Scientist: The target is a DUF1828 domain-containing protein from Comamonadaceae: MPLDIGFLRQDGTHDCRLQLQNDGCYWFLHPWFVRVQETTGRYVDLYGDAQFHESNGLSALAHAISQARTAAGTQPREWRVHTGTQLKPVPQELYDTVQRAELLKTIERFQALVEEAKSRGATLYFWGD

The starting nanobody, numbered sequentially along its chain, is: DVQLVESGGGSVQAGGSLRLSCAASGRLSSNLVMAWFRQAPGKEREFVVAINLRFNVTSYADSVKGRFTISVDNAKDTVYLQMNSLKPEDTAVYYCAATRKEDASGTGFDYWGLGTQVTVSS

A model of the two together, with the target as the first chain:
């Protein structure tokens, strides 16, 4: 199931603006999400909830995304990103082939969402299953 | 599917209080957004209040802020609307509504009760 990222509308419904999958994009970003957790206590989990606001972690998230964007720009045109380990039916390491251009598009959309949240003074919500 | 049944409507004098209930079929899920809407004769249906159960975030229409309070009783799978300091302008049929977070379309709520009448006399 995807991780949904967006805002809450006035009527409490979800305005989903971006989705991250259990794929090479999320796992490329994961070291920065760990760093955000270390500094804010808030973890961007594929399978959980989070929220970020100017008063609570949003600037740290913005900084991490900016660093990730720079790191993505230094990657080859395509490469493999480790996405997990399968134990059954047969043990194997799982990889996703990531295209630099497509990864950068996703990161830039994410960065733009964080900047929108900052400019609006809004909370950016994450909901995962 | 979610089925919603409102109760607790009635008649009161201005300044009085009422508590509406909305019983949901099955257990309330953190995936639900629950809301109250109301419609007075000759007027469009208007938003009153919502609660996002996943994030426990409430939002009130300006016209009821400070007077109405939404709450949830998970043990009874029921959402309540406590209405205080009632005014004649609050007279309407009140509807409980719900939608799932993954079903949100931007067009509003998918599940509606049949409504309960609230009448506030001066």

Colleague: Every structure and outcome we discuss is a computed prediction, with nothing measured experimentally.

Scientist: Round one changes the binder's CDR3 with K101→S. Does that enhance affinity, reduce it or leave it alone?

Colleague: It is predicted to enhance it. Serine keeps lysine's contact with target H14 and adds a hydrogen bond between their backbones, perhaps because a smaller side chain lets the loop approach that strand. Binder F109 loses contact with target T13. This becomes the reference, the best design so far.

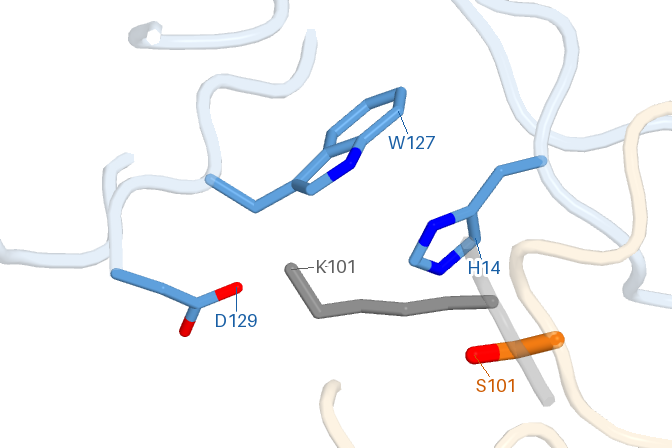
K101→S near target H14, W127 and D129, with the old side chain gray, the new orange and target residues blue. Only one of the repeated predictions is pictured each time, with dashes for its possible hydrogen bonds; only those that persist from model to model count as bonds in the text.

Scientist: How would you categorise R54→Y in CDR2 with S101→K, E102→R and D103→L in CDR3?

Colleague: As sharply reducing predicted affinity. No reliable binding arrangement emerges. Tyrosine cannot replace R54's salt bridges to target D49 and D129, a plausible cost, but the changes cannot be judged separately.

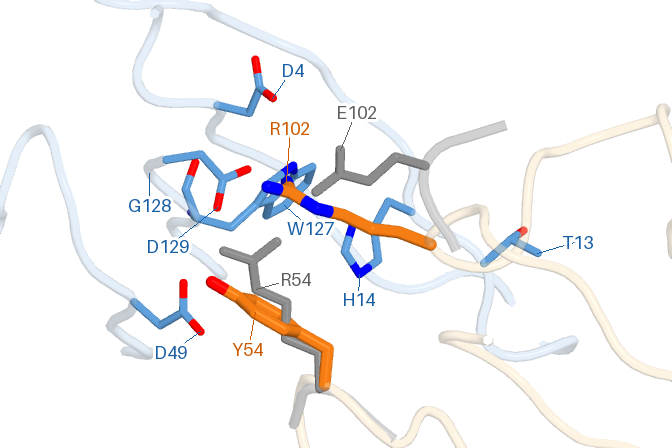
E102→R and R54→Y overlaid on the earlier pose, near target D4, D49, W127 and D129.

Scientist: Is F109→Y, in CDR3, predicted to bind more strongly?

Colleague: No, it appears to bind more weakly. Tyrosine still rests against target D11, hydrogen-bonds to its backbone and reaches T13. However, binder S101 loses its backbone bond to target H14, which may outweigh those gains. The reference stands.

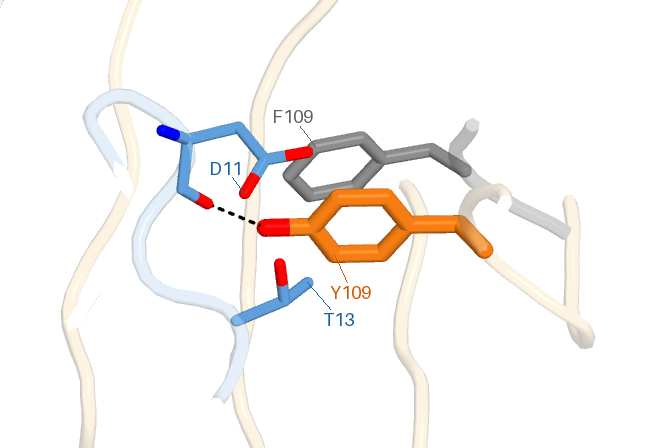
F109→Y beside target D11 and T13.

Scientist: How would binding shift with A104→G in the same loop?

Colleague: It would likely weaken greatly, and the binder's placement becomes uncertain. A104 has no consistent target contact, so contacts don't explain this. Glycine may loosen this version of the loop.

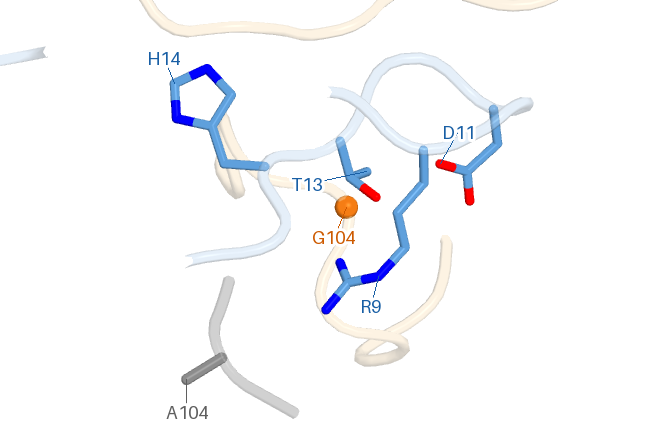
A104→G overlaid on the earlier pose, near target R9, D11, T13 and H14.

Scientist: Does the neighbouring S105→G reduce the binder's hold?

Colleague: No, the predicted hold is about the same. Serine has no lasting partner, and glycine only grazes target R9, D11 and T13. The reference keeps serine.

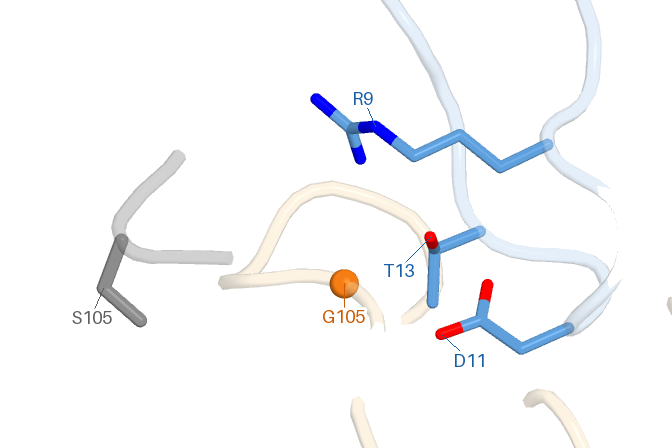
S105→G near target R9, D11 and T13, with the old binder overlaid on the new pose.

Scientist: How would you classify V33→A in CDR1 with N52→D and R54→P in CDR2?

Colleague: Strongly affinity-reducing in the prediction, with no dependable pose. In the reference, V33 lies against target G12 and T13, while N52 hydrogen-bonds to target H14 and the G12 backbone. Shrinking one, making the other acidic or removing R54's positive charge could each hurt.

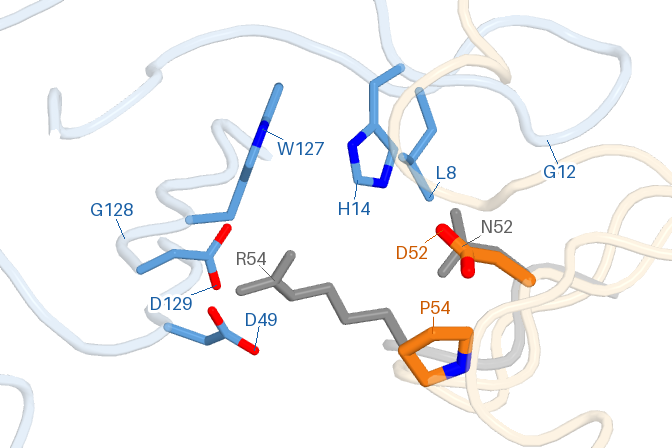
N52→D and R54→P overlaid on the earlier pose, near target G12, H14, D49 and D129.

Scientist: Which category fits F55→L in CDR2?

Colleague: A large loss of predicted affinity, leaving the pose unresolved. F55 nestles against target L8, D49, Y125 and W127. Leucine is also hydrophobic, but probably cannot cover this partly aromatic patch as a flat ring does.

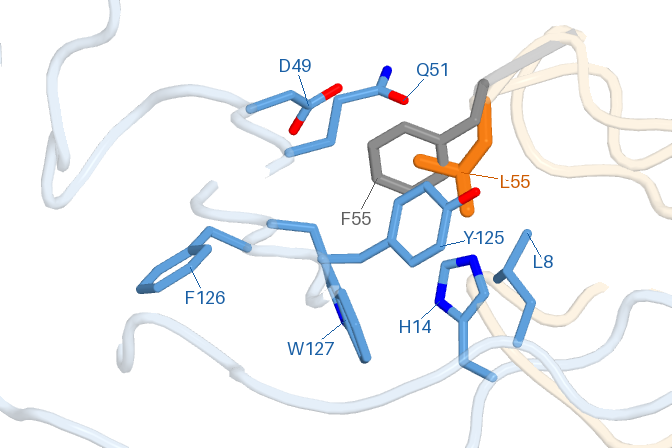
F55→L overlaid on the earlier pose, near target L8, D49, Y125 and W127.

Scientist: Is binding predicted to be stronger with A104→K, S105→G, G106→S and F109→Y together in CDR3?

Colleague: Yes, it appears stronger, and this becomes the reference. K104 gains a salt bridge to target D4, Y109 again engages target D11 and T13, and binder positions 105 and 106 remain without steady partners. Binder F55 now reaches target H14, although S101 loses its backbone bond there, and binder V33 and A50 release target T13 and D11 respectively. Since F109→Y alone was unfavorable, its companions seem to matter, possibly through the salt bridge.

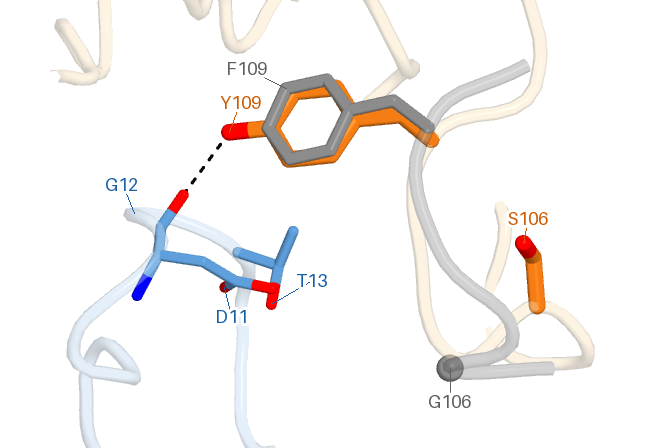
F109→Y and G106→S near target D11, G12 and T13.

Scientist: What would N52→D alone do to binding?

Colleague: It would likely weaken it greatly, with no convincing fit. N52 touches target L8 besides bonding to G12 and H14. Aspartate has a similar shape, but its charged side chain cannot donate a hydrogen bond, which probably breaks that network.

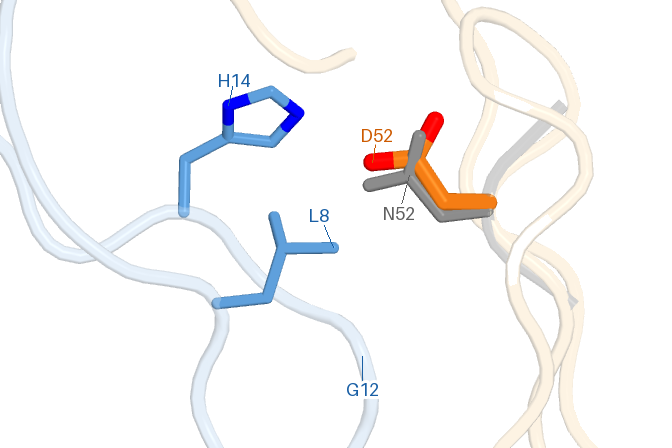
N52→D overlaid on the earlier pose, near target L8, G12 and H14.

Scientist: Does D103→S in CDR3 loosen the hold?

Colleague: Yes, the predicted hold is reduced. D103 has no stable contact here, and serine merely brushes target D129. Binder F55 and S101 both lose their packing against target H14, suggesting an indirect cost. The reference is unchanged.

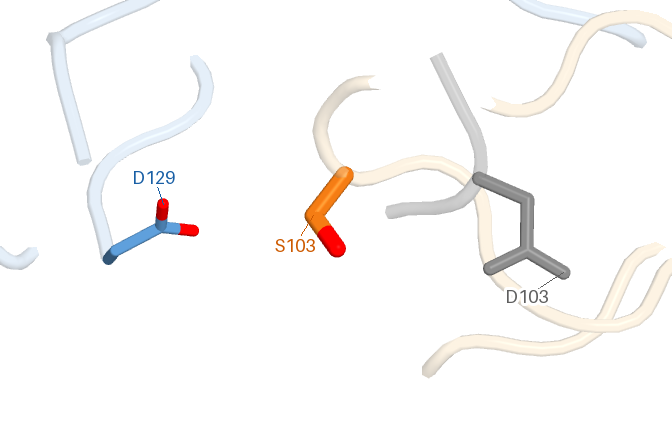
D103→S near target D129, with the old binder overlaid on the new pose.

Scientist: How do you classify T99→V, K104→G and G108→S, all in CDR3?

Colleague: Affinity-enhancing by prediction, and all carry forward. Position 104 trades its salt bridge with target D4 for a hydrogen bond from its own backbone. Position 99 still skims target T13, while 108 no longer does. Binder F55 loses target W127, and binder D103 now meets target P2, close to the acidic D4 and D129. No single change earns the credit, but glycine at 104 is tolerated in this altered loop.

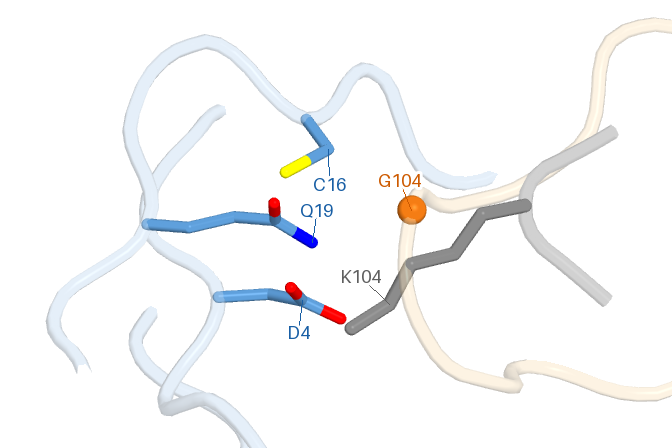
K104→G near target D4, C16 and Q19, with the old binder overlaid on the new pose.

Scientist: And the category for N52→A and R54→L in CDR2, plus Y109→S in CDR3?

Colleague: Predicted affinity falls steeply. The binder adopts another pose, with A52 against target W32 and Q67, L54 against target H63 with a backbone bond to Q67, and S109 disengaged. Losing the original hydrogen bonds and salt bridges probably removes what held it at its site.

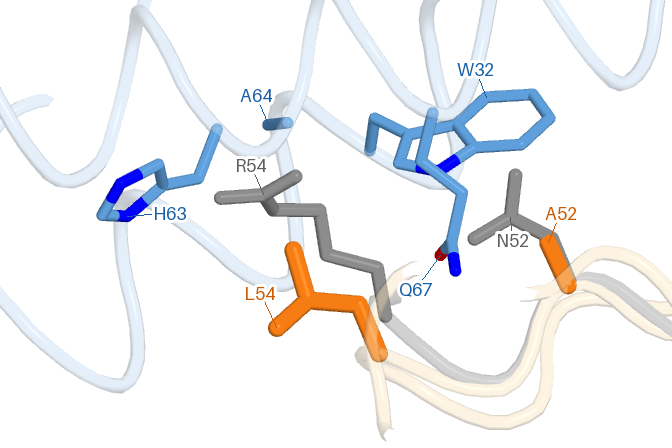
R54→L and N52→A near target W32, H63 and Q67, with the old binder overlaid on the new pose.

Scientist: Is F55→I expected to bind more strongly?

Colleague: No, it is expected to bind far more weakly, with no trustworthy placement. In this reference, F55 contacts target H14, D49 and Y125. Isoleucine fares like leucine, suggesting that the ring's size and shape matter beyond hydrophobicity.

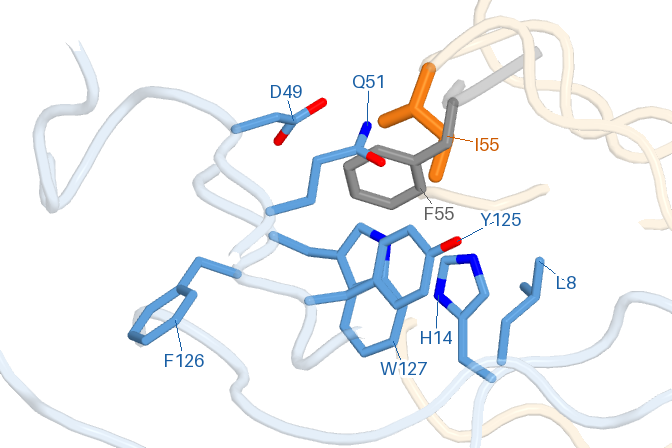
F55→I near target H14, D49, Y125 and W127.

Scientist: How would binding respond to L32→F in CDR1 with S101→K and D103→L in CDR3?

Colleague: It would likely weaken greatly, so the reference stays. Position 32 remains uninvolved, and L103 keeps contact with target P2. K101 retains target H14 and adds W127 and a salt bridge to D4, while binder F55 regains W127. Binder G104 loses its bond to D4, but the contacts don't readily explain so large a drop.

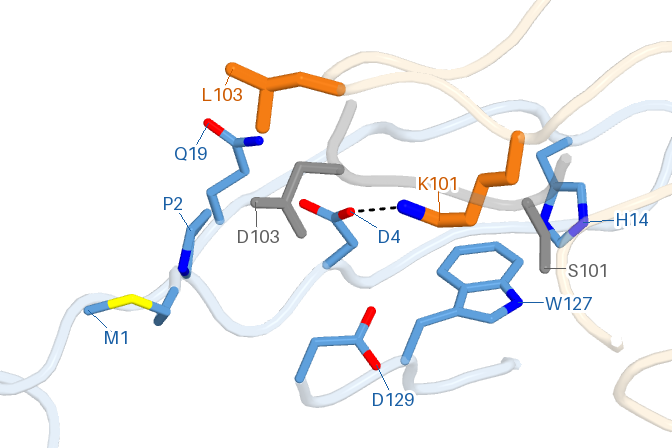
D103→L and S101→K near target P2, D4, H14 and W127.

Scientist: Does D103→S reduce the hold of the current reference?

Colleague: No, the predicted hold becomes firmer, and the change is kept. Unlike in the earlier round, D103 here sits against target P2 and near the negative D4 and D129. Serine only lightly touches target M1, P2, D4 and Q19, so the gain probably comes from relieving charge repulsion.

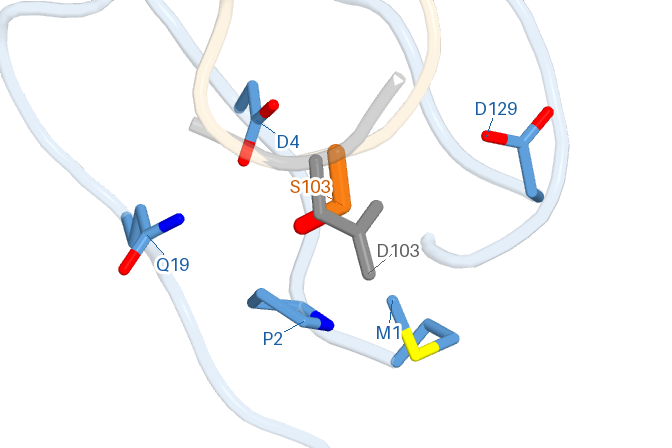
D103→S near target M1, P2, D4, Q19 and D129.

Scientist: Which design is best overall?

Colleague: The one carrying T99→V, K101→S, D103→S, A104→G, S105→G, G106→S, G108→S and F109→Y. It has a confidently modelled interface and is predicted to bind far better than the start: DVQLVESGGGSVQAGGSLRLSCAASGRLSSNLVMAWFRQAPGKEREFVVAINLRFNVTSYADSVKGRFTISVDNAKDTVYLQMNSLKPEDTAVYYCAAVRSESGGSTSYDYWGLGTQVTVSS

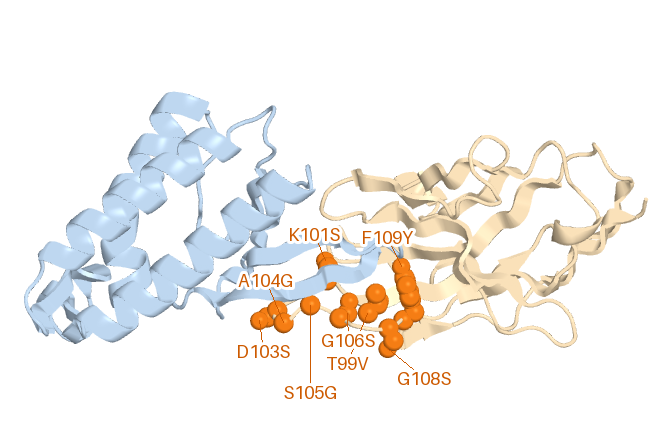
The final complex, with the target pale blue, the binder pale orange and side chains differing from the start as orange spheres.

Scientist: What does this target want from a binder?

Colleague: The predictions favor preserving CDR2: an amide at 52 for target G12 and H14, an aromatic ring at 55 for the patch around target Y125 and W127, and arginine at 54 for target D49 and D129, though R54 is never changed alone. Binder V33, F47, V57 and S59 support these along the target's L8 to G12 stretch.

In CDR3 they favor small, uncharged residues: S101 against target H14, S103 near the acidic patch, and G104 and S106 using their backbones to bond with target D4 and with R9 and H14 respectively. In that setting, Y109 bonds to the target's D11 backbone.

They disfavor aspartate at 52, leucine or isoleucine at 55, and a negative charge at 103 when it lies near target D4 and D129. Changes at 103, 104 and 109 fare differently as their neighbours change, so each needs judging within its own loop.